# Nanobody substitutions against an Hpt domain protein

Target, an Hpt domain protein from Paraburkholderia: MMVPWKRPVFGSAVEADSLQERIDVLALGDPAVAQDVTSTLINTNCATLLYMTTAWENKDWDSLGRAAHRLAGSVSMLQCTGEIGLAVRLERAALEHDTSALATLLPVVMESVARLNDRLGALLT

Starting nanobody, numbered sequentially along the chain: QLQLVESGGGLVQAGGSMRLSCAASRNVIGFIMGWHRQAPGKQRELVAKIYGGSTEYADSVKGRFTISRDNTKNTVYLQMNSLKVEDTAVYYCAALSLSSLGLYWGQGTQVTVSS

Predicted complex (target, then binder):
């Protein structure tokens, strides 16, 4: 009798332990591509932070929402659950023009992304 | 306690070039660095920002001005080409700390573009 069942996968991935592994998946196992992906993610996050500060200074909530949306996409590629949640909340606050929520969330999001970029930078050779 | 000192301003003919420098008193790697300007009778406006390898420019200066930084010298530059009379202003260096959101300004340097 053959037993073809695969056992269910249980437990959850540990994101902190898997950042390099997640990048390696995106790079299809190619170390040079992994370096390029990491560098590109850092640069994209830097550009997004710049744009967010300009949108905030200009009270351009629509642009701030678009920047938060872009950030959510970027951090979703890395499965950074905490950063994803913050970016989504910032986007919704911007779409709703909820300036009180924006003032609370924006510094938290920016610091969170800066810390993620530090972790990404540690993976570059 | 971050100090910013601008230099390199002066008088230049329209169509000419000029390079501004901003020396920081300490390492500014964790800062968004930028240049702003204030023309007579106008409000201060953003000219350019830089963070990491990423830059942003005001529409009025795109393609003519270039911001750059040398972290080993704690210095930020603004290369200004194809200068116009409307670029006449006091130019200020600015630093925004991402960790504290503290904002620091230099004293400014005058740029005057003559026709």
């Amino acid at each position: 009798m053959m037993v073809p069942w695969k056992r269910p996968v249980f437990g959850s991935a540990v994101e902190a332990d898997s950042l390099q592994e997640r990048i390696d998946v995106l790079a299809l196992g190619d170390p040079a591509v992994a370096q390029d992906v990491t560098s590109t993610l850092i640069n994209t996050n830097c550009a997004t932070l710049l744009y967010m500060t300009t949108a905030w200074e200009n009270k351009d909530w629509d642009s701030l929402g678009r920047a938060a949306h872009r950030l959510a996409g970027s951090v979703s590629m890395l499965q950074c659950t905490g950063e994803i949640g913050l970016a989504v909340r910032l986007e919704r606050a911007a779409l709703e023009h909820d300036t009180s929520a924006l003032a609370t969330l924006l510094p938290v999001v920016m610091e969170s992304v800066a810390r993620l970029n530090d972790r990404l930078g540690a993976l570059l050779t | 306690q971050l100090q910013l000192v601008e230099s390199g301003g002066g008088l230049v003919q329209a169509g000419g070039s000029m390079r501004l420098s901003c020396a920081a008193s300490r390492n500014v790697i964790g800062f968004i660095m930028g240049w702003h300007r204030q023309a007579p009778g106008k409000q201060r406006e953003l000219v350019a920002k830089i963070y990491g390898g990423s830059t942003e420019y005001a529409d009025s200066v795109k393609g003519r001005f270039t911001i750059s930084r040398d972290n080993t010298k704690n210095t930020v530059y603004l290369q200004m080409n194809s200068l116009k009379v409307e670029d006449t202003a006091v130019y200020y260096c600015a630093a925004l700390s991402l960790s504290s959101l503290g904002l620091y300004w230099g004293q400014g340097t005058q740029v005057t573009v003559s026709s």

All structures and binding outcomes here were computed rather than measured.

## I50T and S54V

According to the prediction, I50T and S54V together made the binder better at holding the target. In CDR2, Ser54 had hydrogen-bonded to the backbone of target Asn43 and Ala47. Valine gave up those bonds and nestled against target Asn43, Cys46, Ala47 and Leu50, while binder position 50 only grazed target Leu50 before and after.

Binder Lys49 also gained a hydrogen bond to target Leu50's backbone, and binder Leu101 reached target Met110. Broader packing may have helped, though neither substitution was tested alone. This design became the current lead.

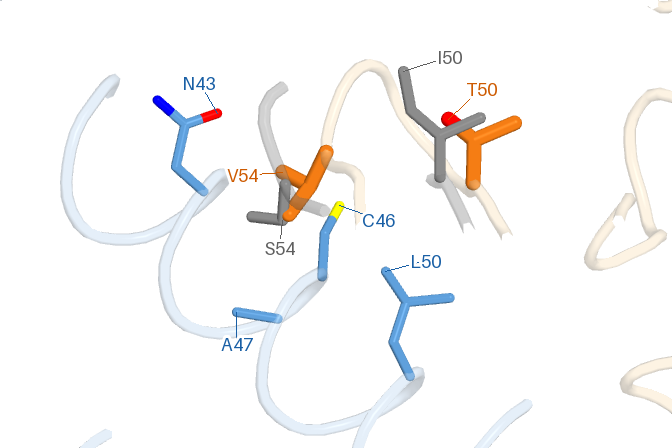
S54V and I50T with target Asn43, Cys46, Ala47 and Leu50, showing old side chains in gray, new ones in orange and target residues in blue. Only one of the repeated predictions is pictured each time, with dashes for its possible hydrogen bonds; the text counts only contacts that most of the models share.

## L101Q

The next design introduced L101Q, and predicted affinity fell sharply. In CDR3, Leu101 had rested against target Trp56, Leu106, Pro107 and Met110. With glutamine, no reliable binding arrangement emerged, probably because a polar amide suited that hydrophobic patch poorly. Leucine stayed.

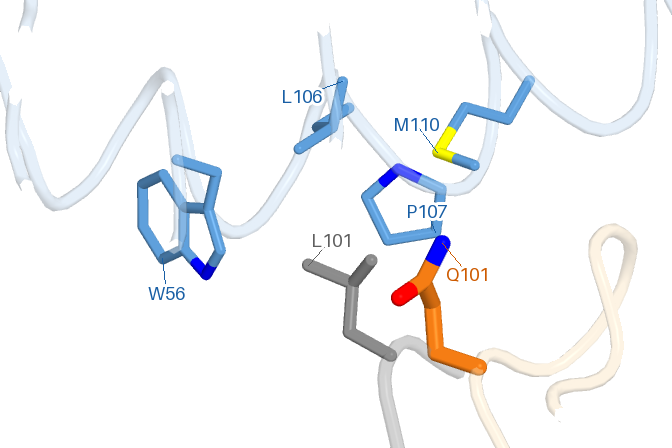
L101Q with target Trp56, Leu106, Pro107 and Met110.

## K49F and T50Y

Modelled affinity after K49F and T50Y stood far below that of the current lead. Binder Lys49 had hydrogen-bonded to target Thr53 and Thr54 and formed a salt bridge with target Glu57, none of which a phenylalanine side chain can do. Tyrosine also added bulk at the binder's peripheral position 50. The complex was too uncertain to interpret, but losing lysine's polar network was a plausible cause. Both substitutions were dropped.

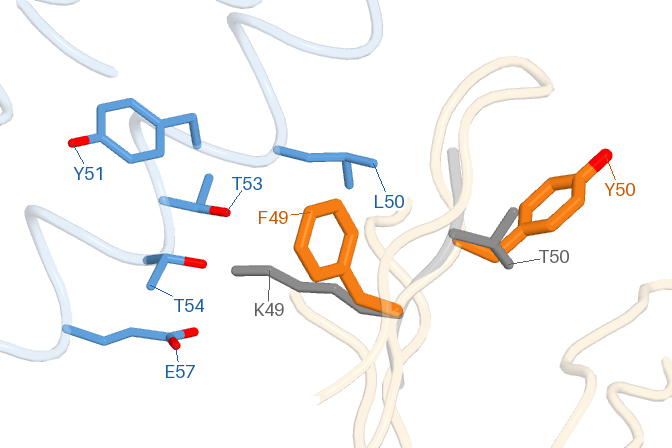
K49F and T50Y overlaid on the earlier pose, with target Leu50, Thr53, Thr54 and Glu57.

## Y51F and E56N

For Y51F with E56N, the computed verdict was strongly destabilizing for binding. In CDR2, Tyr51 had lain against target Cys46, Leu49 and Leu50, and binder Glu56 had hydrogen-bonded to target Thr54. The pair removed a hydroxyl at one position, and charge and reach at the other. Either loss could have left the binder without a convincing placement, and neither substitution was kept.

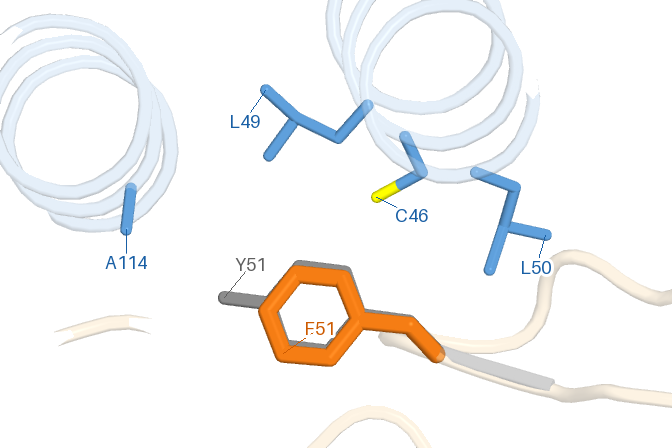
Y51F overlaid on the earlier pose, with target Cys46, Leu49, Leu50 and Ala114.

## G52L and L98Q

Built into the current lead, G52L and L98Q greatly loosened predicted binding. Binder Gly52 had only brushed target Cys46, whereas Leu98 in CDR3 had leaned on target Met110. The new design could not be positioned with confidence. Glutamine may have spoiled a hydrophobic contact, or replacing glycine may have strained CDR2. The pair was discarded.

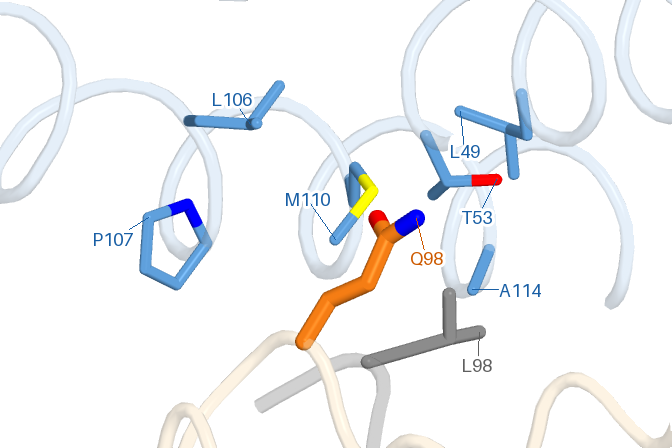
L98Q overlaid on the earlier pose, with target residues including Leu49, Thr53 and Met110.

## L103K

By the prediction, L103K made the binder much better at holding the target. Leu103 in CDR3 had made no lasting contact, but lysine formed a salt bridge with target Glu57, already the partner of binder Lys49. A long, positively charged side chain apparently put an idle position to use. This design became the current lead.

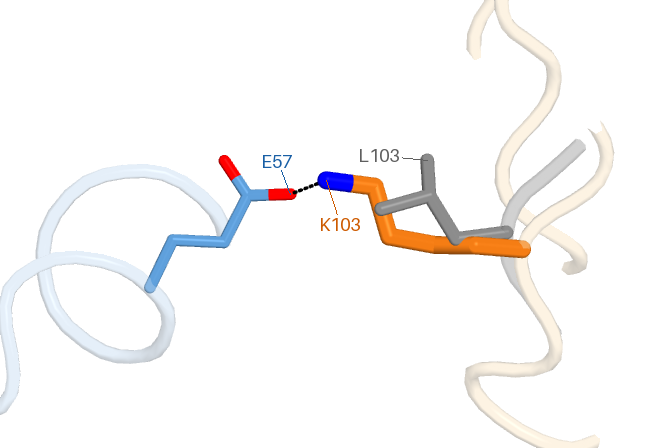
L103K with target Glu57.

## S97P

With S97P, the binder's modelled affinity rose. Ser97 in CDR3 had no consistent partner, and proline only skimmed target Met110. Elsewhere, binder Glu56 gained packing against target Leu50 and binder Leu101 against target Ala103, while binder Lys49 lost its bond to the target backbone. Proline's own contact explained little, but its rigid ring may have favored a useful loop shape. The substitution joined the current lead.

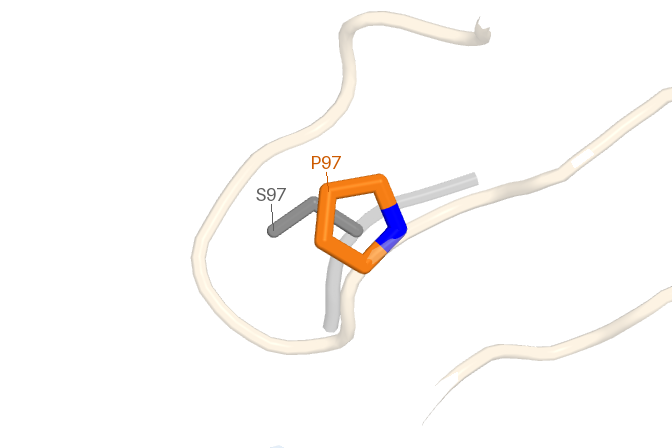
S97P, with no target residue near enough to be drawn.

## G52R

Predicted affinity after G52R stood about level with that of the current lead. Where glycine had scarcely met target Cys46, arginine packed against it and formed a salt bridge with target Asp118. The cost of ordering and desolvating a long side chain may have offset those gains, and glycine stayed. This tolerance for bulk hinted that L98Q had been the more damaging partner of G52L.

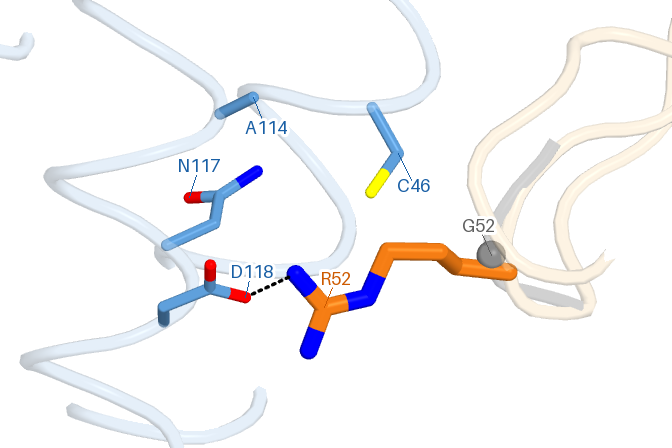
G52R with target Cys46, Ala114, Asn117 and Asp118.

## V54Q

The computed verdict on V54Q was roughly neutral for binding. Glutamine kept valine's packing against target Asn43, Cys46 and Ala47, although both it and binder Glu56 lost their packing with target Leu50. The position evidently did not require a strictly hydrophobic side chain. The current lead retained valine.

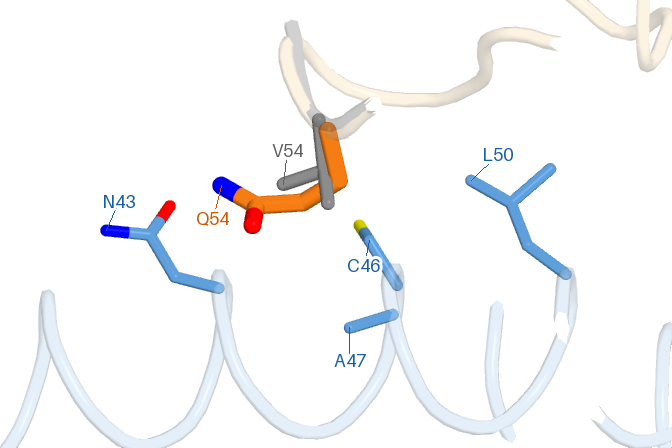
V54Q with target Asn43, Cys46, Ala47 and Leu50.

## S100E

Introduced into the current lead, S100E essentially preserved predicted binding. Serine and glutamate alike made only glancing contact with target Pro107 and Met110, so the added charge in CDR3 seemed to meet neither a partner nor an obstacle. It was not carried forward.

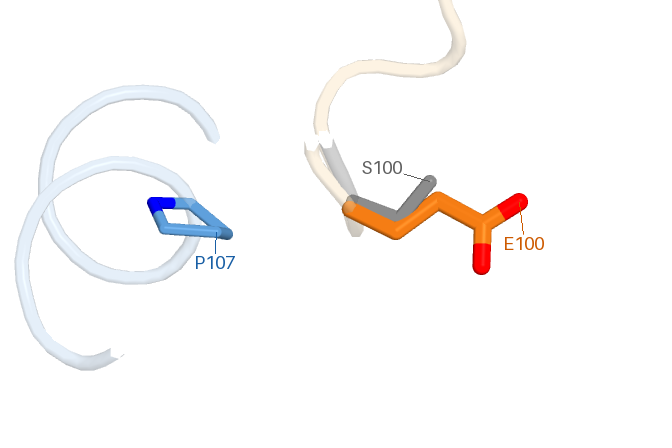
S100E with target Pro107.

## L98I and L101V

According to the prediction, L98I and L101V left the binder worse at holding the target. Binder Ile98 still lay against target Met110, and binder Lys103 added packing with target Glu57. The shorter Val101 kept target Trp56, Leu106 and Pro107 but lost Ala103. Reduced reach or a poorer fit of the two beta-branched side chains could have been responsible. Both leucines stayed.

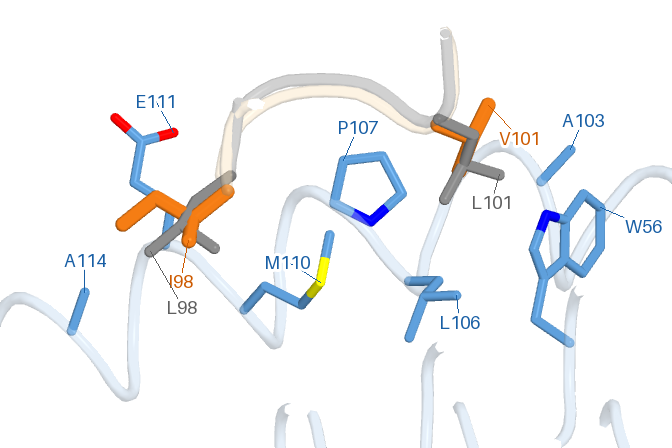
L98I and L101V with target residues including Trp56, Ala103, Leu106, Pro107 and Met110.

## V54N and S100L

When the binder took on V54N and S100L, its computed affinity dropped steeply. Binder Asn54 hydrogen-bonded to target Asn43's backbone but lost valine's packing with target Asn43 and Leu50. Binder Leu100, unlike serine, pressed against target Leu106, Pro107 and Met110, while neighboring Leu101 lost target Trp56, Ala103 and Leu106. The new leucine may have displaced the established one, though asparagine could also have contributed. Neither was retained.

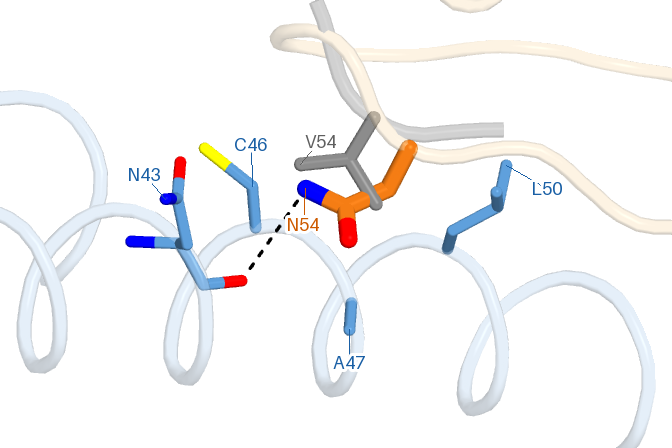
V54N with target Asn43, Cys46, Ala47 and Leu50.

## S99R

After S99R, expected affinity was about even with that of the current lead. Ser99 in CDR3 had sat against target Glu111, but arginine merely brushed that residue and target Pro107, forming no salt bridge. Binder Glu56 also lost its packing with target Leu50. A nearby opposite charge was apparently not enough, and serine stayed.

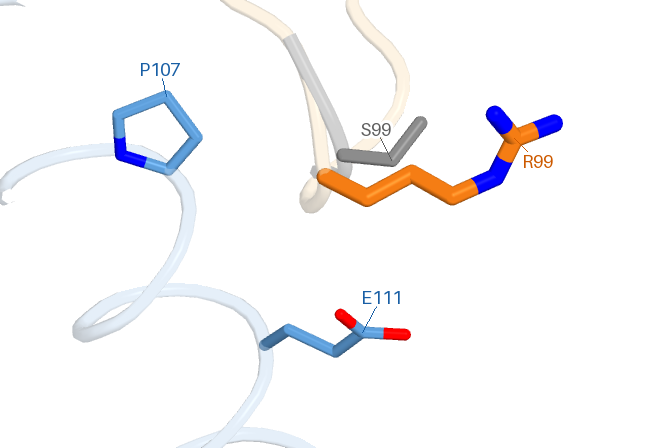
S99R with target Pro107 and Glu111.

## Y51F and G52P

Y51F combined with G52P was predicted to be severely destabilizing for binding, and no dependable complex emerged. Binder Tyr51 had covered target Cys46, Leu49 and Leu50, with binder Gly52 at the edge of that patch. Proline may have distorted CDR2, or the tyrosine hydroxyl may have mattered, although it had shown no hydrogen bond to the target. Both designs containing Y51F fared badly, but neither isolated it. The current lead was unchanged.

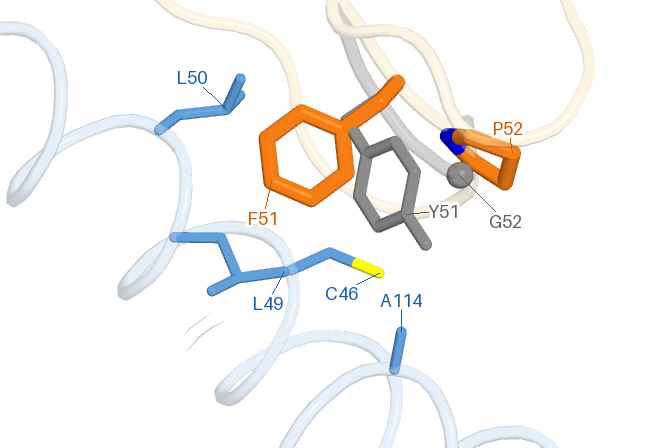
Y51F and G52P overlaid on the earlier pose, with target Cys46, Leu49, Leu50 and Ala114.

## T50I and K103Y

Placed in the current lead, T50I and K103Y left modelled binding about the same. Binder position 50 remained in marginal contact with target Leu50. Binder Tyr103 replaced lysine's salt bridge to target Glu57 with a hydrogen bond and packing, suggesting another way to engage that carboxylate, although the two substitutions could have offset each other. Neither was adopted.

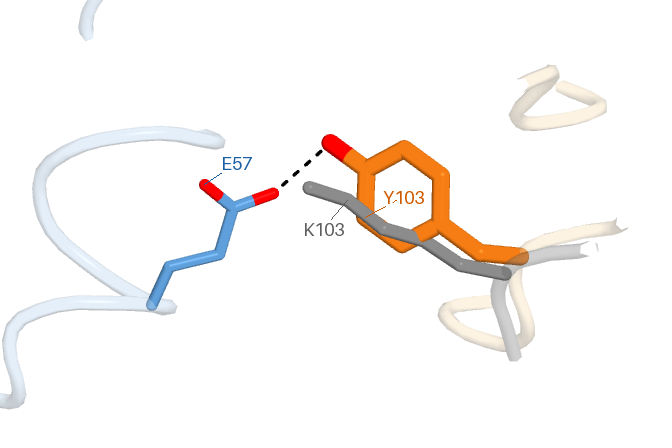
K103Y with target Glu57.

## S99H

With S99H, predicted affinity held roughly steady. Histidine traded serine's packing against target Glu111 for faint contact with that residue and target Pro107. As with arginine, the result suggested that this binder position contributed little. Serine was retained.

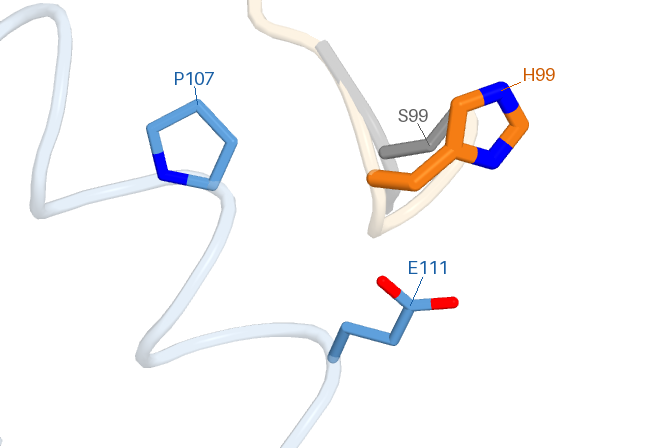
S99H with target Pro107 and Glu111.

## The best design: I50T, S54V, S97P and L103K

The design reached with S97P finished best overall, with a confidently modelled interface and far better predicted binding than the starting nanobody.

Its sequence: QLQLVESGGGLVQAGGSMRLSCAASRNVIGFIMGWHRQAPGKQRELVAKTYGGVTEYADSVKGRFTISRDNTKNTVYLQMNSLKVEDTAVYYCAALPLSSLGKYWGQGTQVTVSS

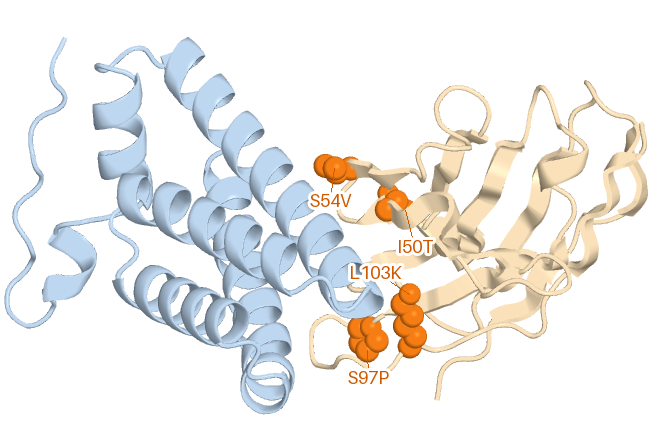
The whole final complex, with the target in pale blue, the binder in pale orange and side chains that differ from the start as orange spheres.

## What this target wants from a binder

The predictions favored polar partners for target Thr53, Thr54 and Glu57. Binder Lys49 engaged these, supported by binder Glu56 at target Thr54 and binder Lys103 at target Glu57. Tyrosine looked like a possible alternative at binder position 103.

They also favored packing on two helical patches. Binder Tyr51 and Val54 covered the area around target Cys46 and Leu50, with glutamine tolerated in place of valine, while binder Ile32 and Leu96 met nearby target Thr53. Leucines at binder positions 98 and 101 suited the hydrophobic surface of target Trp56, Leu106, Pro107 and Met110, perhaps steadied by binder Pro97.

The predictions argued most clearly against glutamine at binder position 101. Paired substitutions also cautioned against replacing binder Lys49, Tyr51, Glu56 or Leu98, or crowding Leu101 with a neighboring leucine. Extra charge at binder positions 52, 99 and 100 brought no predicted gain, even when it made a salt bridge.